# Reshaping a minibinder against a Vibrio breoganii DUF306 protein

The target is a DUF306 domain-containing protein from Vibrio breoganii.

Target sequence: MSDSQNLAGKWQVTHLNGEVIVAGGEIVRPSLLITERMEVSGNAGCNNFIGRAEYEAGSFRIPHMGMTMMFCAMPAMDVESTFAGAMKSWSVVSFENETLYLDGPNGQVVLERF

Starting binder sequence: SEEEDEELLRRLIELLVEQYGVDPSAVDTILERALLTARPIGNKRIYIVEIKGQSIIVVISYNDN

This is the structural model for those sequences.
């Protein structure tokens, strides 16, 4: 079922490194829009980002990213730092039903379509 | 490259003008001004985007490896 075209879509991050992100108050789940051309955009928890992703041999990364540098409360800044850090290295892509798993050297990111 | 930075910066400015309620026709002017502020630091480039009287710092990072 899964192929490179299944990455396209709107994704929200539900877990980082096995820990659930409970949206509410000052905490916003990172969001990621991936196009069929591997252009990406979204919110990393505090700041908006734009980038161009690469998908090769079953692995995904966002090596080129533009991001605003606004300040949010530390919980949101921690989410953003973790998410952005995980995205810059190659992560192995796998799917379980509608859940996307990115497993890489800088952490695991779990995403759901929304 | 500067061409890649310009493309990313334009896309981000488009999001910002929408967020701040600025007419999209201003994107080219805002972008042109922001490109003049480029400041390379290591593997990053820093730009200042001026929208509606606000100065927003934008960092473009890339991993060449």
């Amino acid at each position: 079922m899964s192929d490179s075209q299944n990455l396209a879509g709107k994704w929200q991050v539900t877990h980082l490194n096995g820990e659930v992100i409970v949206a509410g108050g000052e905490i916003v789940r990172p969001s990621l829009l991936i196009t069929e051309r591997m252009e990406v955009s979204g919110n990393a928890g505090c700041n908006n980002f734009i980038g161009r992703a690469e998908y090769e041999a079953g692995s995904f990364r966002i090596p080129h990213m533009g991001m605003t540098m606004m300040f949010c409360a530390m919980p949101a800044m921690d989410v953003e730092s973790t998410f952005a850090g995980a995205m810059k290295s190659w992560s192995v892509v796998s799917f379980e039903n509608e859940t996307l798993y990115l497993d890489g050297p800088n952490g695991q990111v779990v995403l759901e379509r929304f | 490259s500067e061409e890649e930075d310009e493309e990313l910066l334009r896309r981000l400015i488009e999001l910002l003008v929408e967020q701040y309620g600025v007419d999209p026709s201003a994107v080219d002017t805002i972008l042109e001004r922001a490109l003049l502020t480029a400041r390379p630091i290591g593997n990053k480039r820093i730009y200042i985007v001026e929208i509606k009287g606000q100065s927003i710092i934008v960092v473009i990072s890339y991993n060449d490896n």

Every structure and every effect on binding described here was predicted by computation, not measured.

## Round 1

Changing binder Ile56 to Gln made the design rank far lower than the starting sequence, which served as the first parent. Ile56, in the binder's third strand, had packed against target Thr68, and the variant could not be placed reliably on the target. A polar amide probably made a poor substitute for a branched hydrocarbon beside threonine's methyl group. The substitution was dropped.

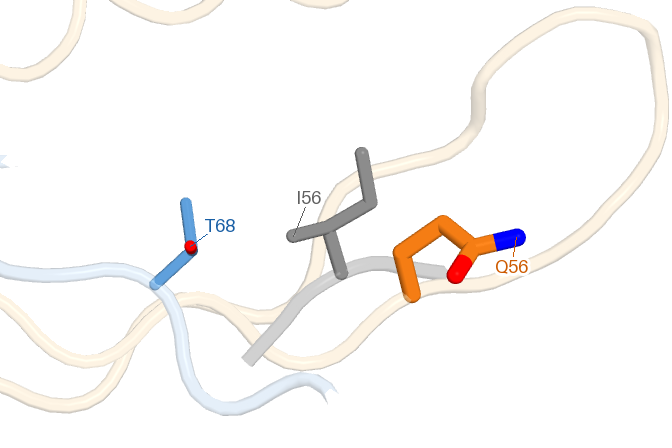
Ile56 to Gln, laid onto the parent's pose near target Thr68, with the old side chain gray, the new one orange and target residues blue. Throughout, dashed lines are the polar contacts of just the one model drawn; the text goes by what most predictions agree on, which may be fewer bonds.

## Round 2

Three binder substitutions, Leu8 to His, Ile56 to His and Ile57 to Gly, were together disfavored by the calculation and discarded. Leu8, in the first helix, had rested on target Ile50, Gly51 and His64, and Ile56 on target Thr68. Ile57 had both packed against target Met69 and formed backbone hydrogen bonds with it. No dependable pose emerged. Histidine is more polar than the residues it replaced and glycine tends to destabilize strands, so any of the three could have contributed.

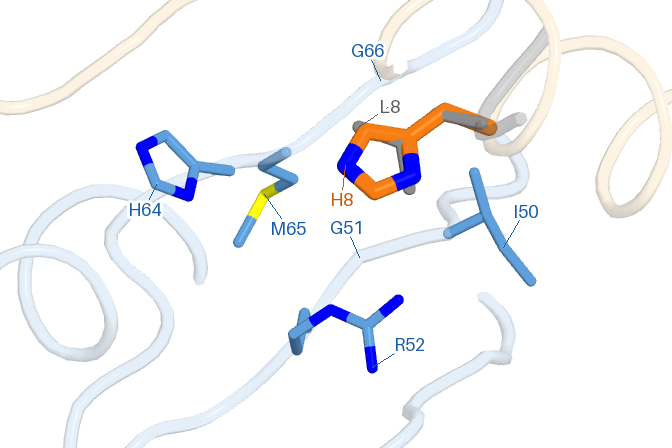
Leu8 to His, with target Ile50, Gly51, Arg52 and His64 to Gly66.

## Round 3

With binder Glu4 to Leu, Leu8 to Arg and Val59 to Ala, the modelled interaction got weaker, and the parent sequence stayed. Glu4 had only grazed target His64, but Val59 had paired with the backbone of target Met67 and leaned on Met69. The variant's position was uncertain. Putting a charge into Leu8's largely nonpolar site and trimming Val59 were both plausible costs.

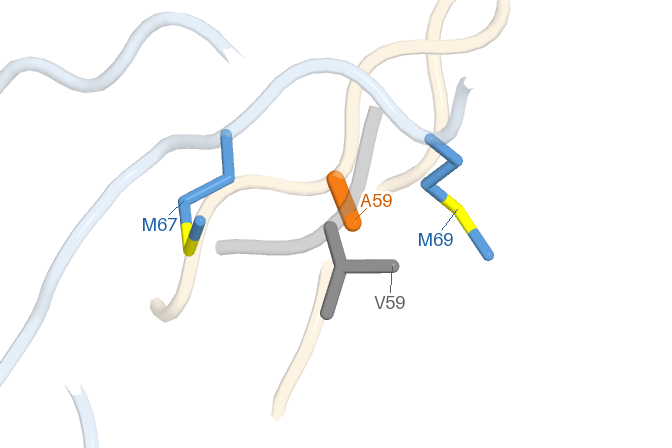
Val59 to Ala, with target Met67 and Met69.

## Round 4

The combination of binder Leu12 to Ile, Tyr47 to Trp and Ile57 to Met was expected to hurt and was set aside. Leu12, in the first helix, had touched target Asn48, Ile50 and Thr68, while Tyr47, in the second strand, had no lasting target contact. All three replacements kept their hydrophobic character, yet no reliable complex was obtained. Shape may have mattered, although the contacts did not reveal the cause.

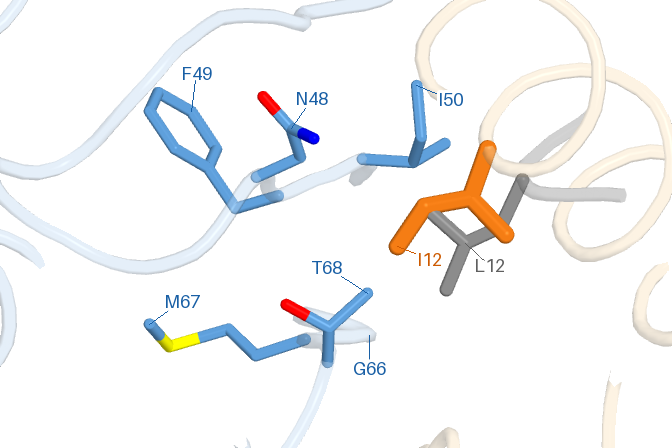
Leu12 to Ile, with target Asn48 to Ile50 and Gly66 to Thr68.

## Round 5

Changing binder Tyr62 to Arg ranked far higher, and the variant became the parent sequence. Tyr62, in the third strand, had packed on target His64. Arginine kept that packing and added a hydrogen bond, as its long chain and polar tip allow.

The first helix gained too: binder Asp5 hydrogen-bonded to target His64, Leu8 reached target Met65, and Leu12 reached target Met67. This suggested that exchanging the ring for a flexible side chain let the helix and strand settle better around the histidine.

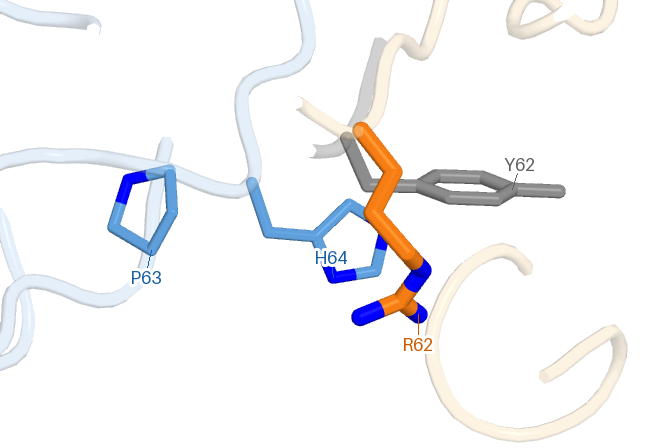
Tyr62 to Arg, with target Pro63 and His64.

## Round 6

Binder Leu8 to Val, Ser61 to Lys and Arg62 to Ser made the modelled interface deteriorate sharply, and none was kept. The variant had no trustworthy pose. Valine and serine shortened two side chains that had met target His64, a likely cost. Ser61 had paired with target Met65 through its backbone, and the effect of a lysine there could not be separated from the rest.

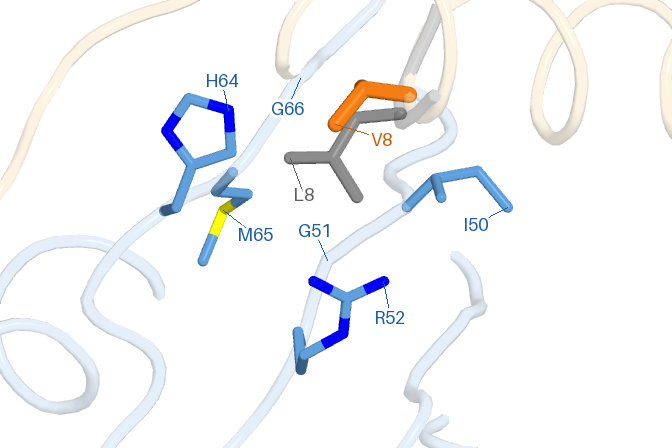
Leu8 to Val, with target Ile50, Gly51, Arg52 and His64 to Gly66.

## Round 7

The calculation strongly disfavored binder Val58 to Arg, Ser61 to Tyr and Arg62 to His, leaving the parent sequence in place. All three lay in the third strand, where Val58 had packed on target Thr68. No convincing complex was predicted. Larger residues at 58 and 61 may have crowded the strand pairing, and histidine may have lacked arginine's reach toward target His64.

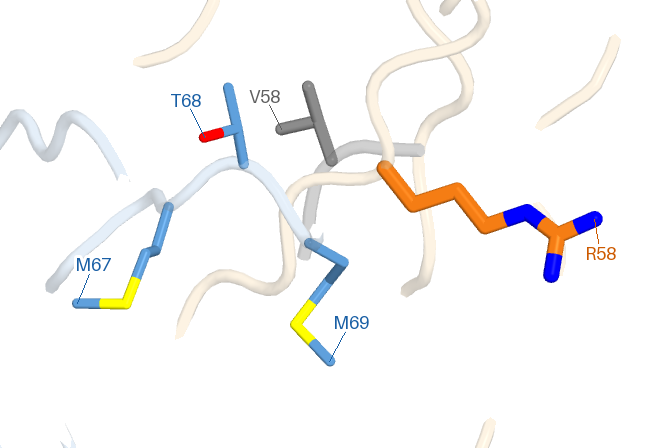
Val58 to Arg, laid onto the parent's pose, with target Met67, Thr68 and Met69.

## Round 8

Binder Ile60 to Val left the ranking essentially unchanged and was not adopted. Both side chains packed on target Gly66, and binder Leu12 picked up a contact with target Thr68. Valine is also branched and well suited to strands, so isoleucine's extra carbon appeared dispensable.

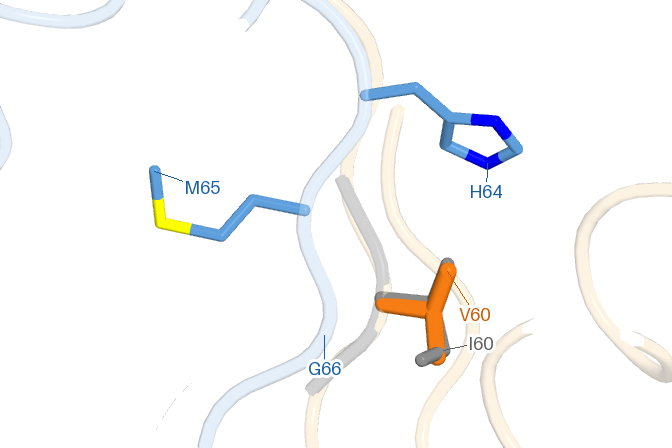
Ile60 to Val, with target His64, Met65 and Gly66.

## Round 9

A variant with binder Arg11 to Phe, Asn63 to Ser and Asn65 to Trp ranked lower and was not pursued. From the first helix, Arg11 had packed on target Glu39 and Ile50 and hydrogen-bonded to the backbone of Val40 and Gly51. Phenylalanine, whose side chain cannot donate such bonds, kept only the Ile50 contact, probably the main loss.

In the binder's terminal loop, Ser63 still paired with target Pro63 and added another hydrogen bond to its backbone. It packed on Pro63 and Lys88 but lost the bond to the Lys88 backbone. Binder Trp65 found no steady partner, and Leu12 gained a contact with target Phe49.

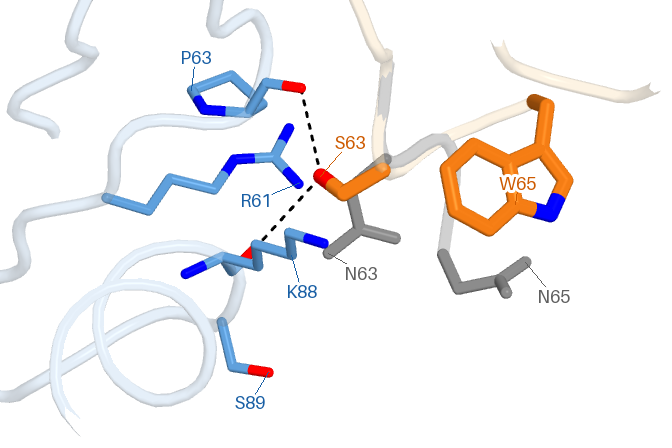
Asn63 to Ser and Asn65 to Trp, with target Arg61, Pro63, Lys88 and Ser89.

## Round 10

With binder Leu12 to Met, Leu31 to Phe and Ile60 to Val, the modelled interaction got stronger, and all three entered the parent sequence. In the previous parent, Leu12 had touched target Ile50 and Met67. The longer, more flexible methionine also reached Asn48, Phe49 and Thr68, although binder Val58 lost its packing on Thr68.

Position 31, in the binder's second helix, made no steady target contact with either residue, and Val60 had been neutral alone. Met12 was therefore the likeliest contributor, but it was not tested separately.

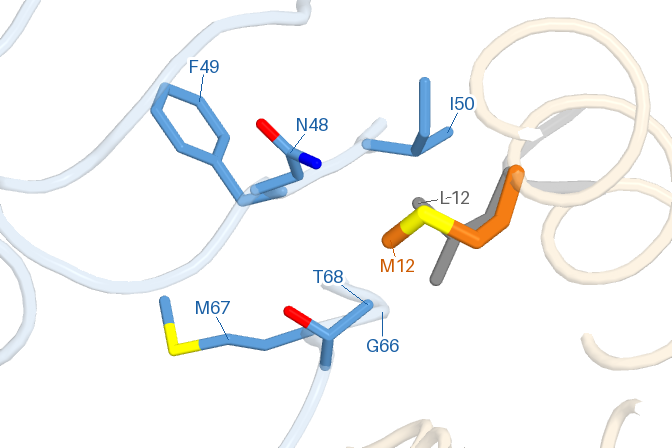
Leu12 to Met, with target Asn48 to Ile50 and Gly66 to Thr68.

## Round 11

Binder Asp5 to His, Leu16 to Arg and Asn65 to Asp were expected to hurt considerably as a set, and were dropped. In the parent, Asp5 had hydrogen-bonded to target His64, Leu16 had packed on target Thr68, and the backbone of Asn65 had bonded to target Arg61. The variant could not be positioned with confidence. Removing the carboxylate near His64 or placing a charge against Thr68 might have been responsible.

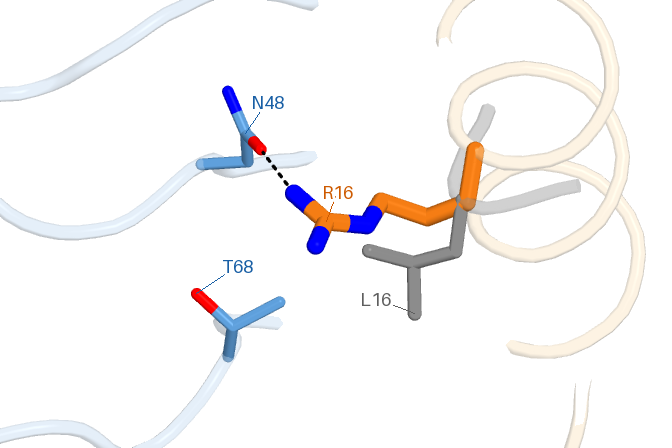
Leu16 to Arg, with target Asn48 and Thr68.

## Round 12

The single binder substitution Leu8 to Phe ranked far lower and was rejected. The ring still touched target Ile50, Gly51 and His64, but exchanged Met65 for Arg52, and binder Glu4 gained a salt bridge to that arginine. Meanwhile, binder Asp5 and Arg62 lost their hydrogen bonds to His64, and binder Asn63 lost its bond to the backbone of target Lys88. Hydrophobicity alone was apparently not enough: the bulkier ring seemed to disturb the fit of its neighbors.

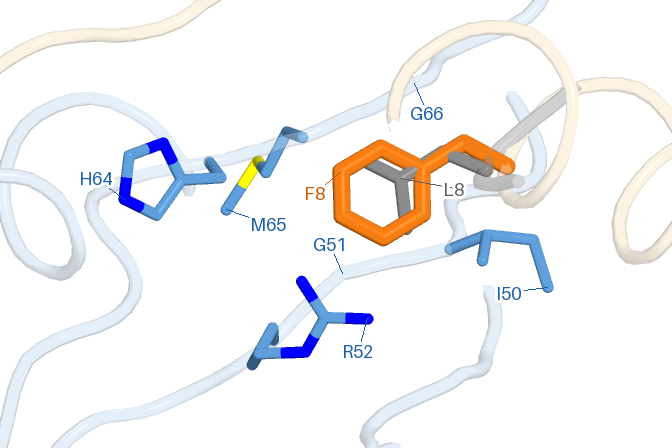
Leu8 to Phe, with target Ile50, Gly51, Arg52 and His64 to Gly66.

## Round 13

Binder Val58 to Ile was neither favored nor disfavored, so valine stayed. Valine had only brushed target Met67 and Thr68, whereas isoleucine packed on Thr68. The site evidently had room for another carbon but offered little reward for it.

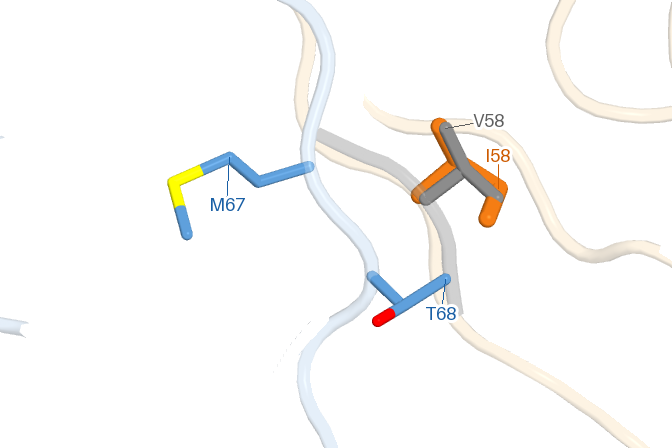
Val58 to Ile, with target Met67 and Thr68.

## Round 14

Changing binder Ile41 to Lys made little difference to the ranking, and the parent sequence was retained. This first-strand position had no persistent target contact before or after. The hydrogen bond from binder Arg62 to target His64 disappeared, which suggested that this bond was not the whole of arginine's benefit.

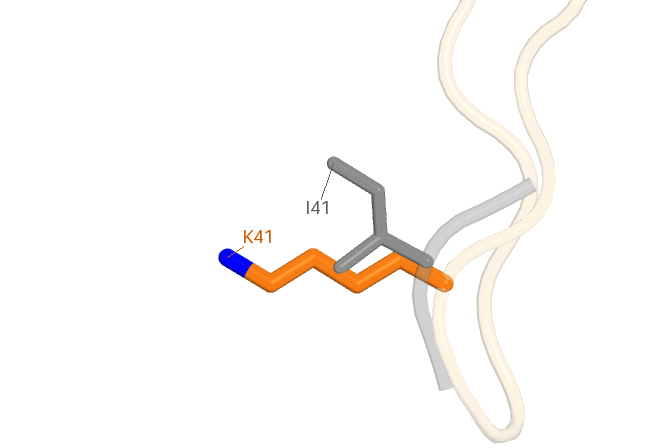
Ile41 to Lys, with no target residue near enough to be drawn.

## Round 15

The modelled interface deteriorated greatly with binder Leu15 to Tyr, Val58 to Ile and Arg62 to Ser, so the set was abandoned. Leu15, in the first helix, had packed on target Asn48 and Ile50. Tyrosine left Ile50 and both packed on and hydrogen-bonded to Asn48. Binder Met12 and Gln19 lost their contacts with Asn48, and Leu16 lost target Thr68. Binder Ser62 touched target His64 without a hydrogen bond.

Since Ile58 had been neutral alone, crowding by tyrosine, the loss of arginine, or both were the likelier causes.

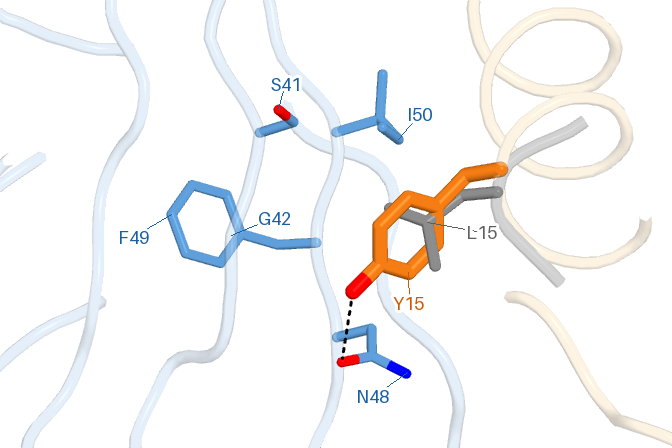
Leu15 to Tyr, with target Ser41, Gly42 and Asn48 to Ile50.

## Round 16

Binder Asp5 to Gln was strongly disfavored by the calculation and was not kept. Aspartate had hydrogen-bonded to target His64, but glutamine made no stable contact. Binder Arg62 also lost both its packing and its bond to His64, and binder Asn63 lost its backbone pairing with target Pro63. The short, charged side chain may thus have helped organize this whole end of the interface.

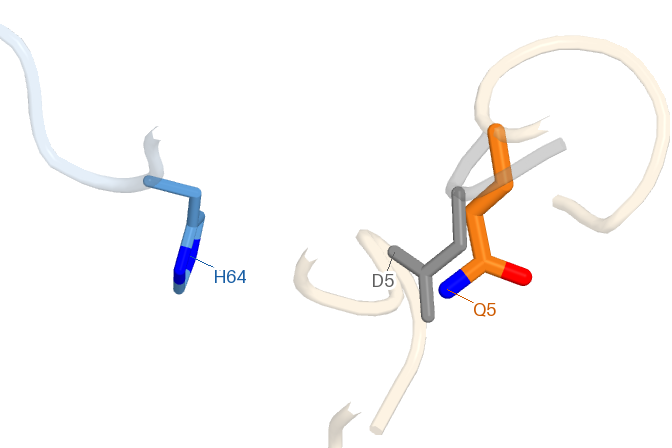
Asp5 to Gln, with target His64.

## Round 17

With binder Leu8 to Gln, Leu15 to Gln and Arg62 to Asn, the modelled interaction got much weaker, and the parent sequence stood. Gln8 kept only target Ile50, Gln15 traded its packing for a hydrogen bond to the backbone of target Phe49, and Asn62 had no steady contact. Binder Asp5, Val60 and Ser61 also lost their links to target His64, Gly66 and Met65, respectively. The amides at 8 and 62 probably failed to hold the His64 region in place.

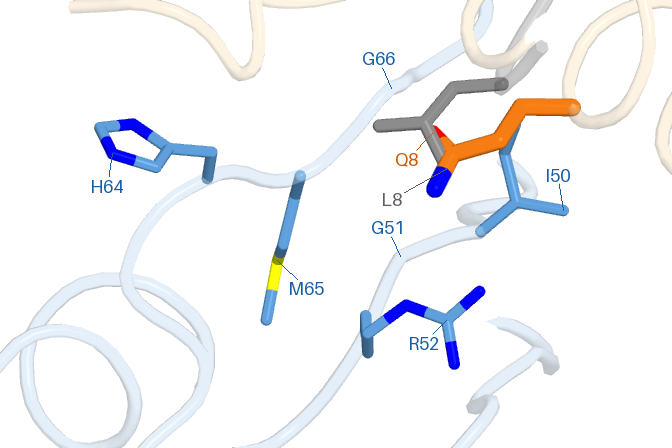
Leu8 to Gln, with target Ile50, Gly51, Arg52 and His64 to Gly66.

## Round 18

Binder Arg10 to Tyr, Leu15 to Ser and Ser61 to Glu together ranked higher and were carried forward. Glu61 preserved the backbone pairing with target Met65 and added a salt bridge to target Lys88, while binder Asn63 lost its bond to that lysine's backbone. Position 10, in the first helix, had no steady target contact before or after, and Ser15 gave up leucine's packing on target Asn48 and Ile50.

The new charge pair was the most plausible source of the gain, though no variant isolated it. Packing from position 15 appeared not to be essential.

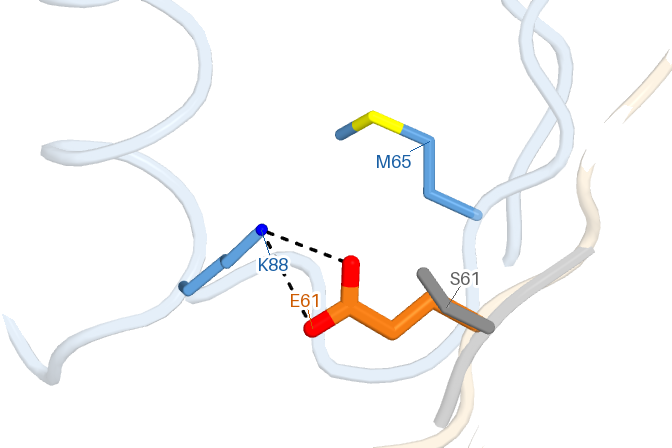
Ser61 to Glu, with target Met65 and Lys88.

## The final design and what the target wants

The design from round 18 was the best overall, ranking far higher than the start with a confidently predicted interface. It carried Arg10 to Tyr, Leu12 to Met, Leu15 to Ser, Leu31 to Phe, Ile60 to Val, Ser61 to Glu and Tyr62 to Arg.

Final binder sequence: SEEEDEELLYRMIESLVEQYGVDPSAVDTIFERALLTARPIGNKRIYIVEIKGQSIIVVVERNDN

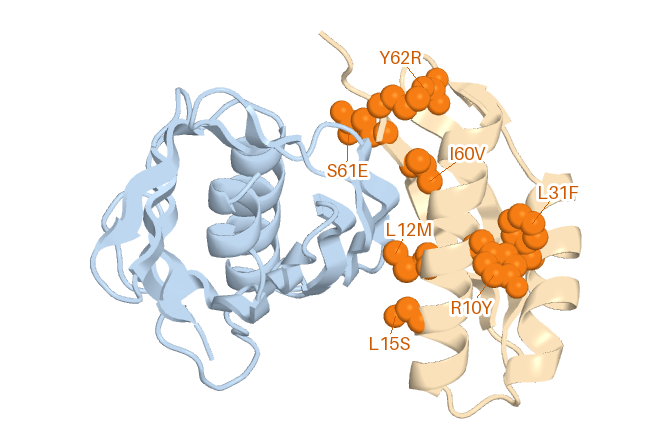
The whole final complex, with the target pale blue, the binder pale orange and side chains that differ from the start as orange spheres.

The predictions favored a binder strand paired along the target, with the backbones of binder residues 57, 59, 61 and 63 bonding to target Met69, Met67, Met65 and Pro63. Branched hydrophobic side chains suited this strand: Ile56 against target Thr68, Ile57 and Val59 against Met69, and valine or isoleucine at 60 against Gly66. The preferred design also placed an acid at binder position 61, within reach of target Lys88.

Around target His64, the predictions favored binder Asp5, Leu8 and Arg62: a short acid, a medium-sized aliphatic residue and a long, flexible base. Elsewhere on the first helix, the best design used Met12 to span target Phe49, Ile50, Met67 and Thr68, and Arg11 to form a salt bridge with target Glu39 and bond to the Val40 and Gly51 backbone. Binder Glu7 paired with target Arg52, and Gln19 with target Asn48.

The clearest changes to avoid, each strongly disfavored alone, were glutamine at binder position 5 or 56 and phenylalanine at 8. Every variant that replaced Leu8, Arg11 or Arg62 also ranked lower, though most carried other substitutions. The calculation was most sensitive to changes that disturbed the fit around target His64 or the strand beside it.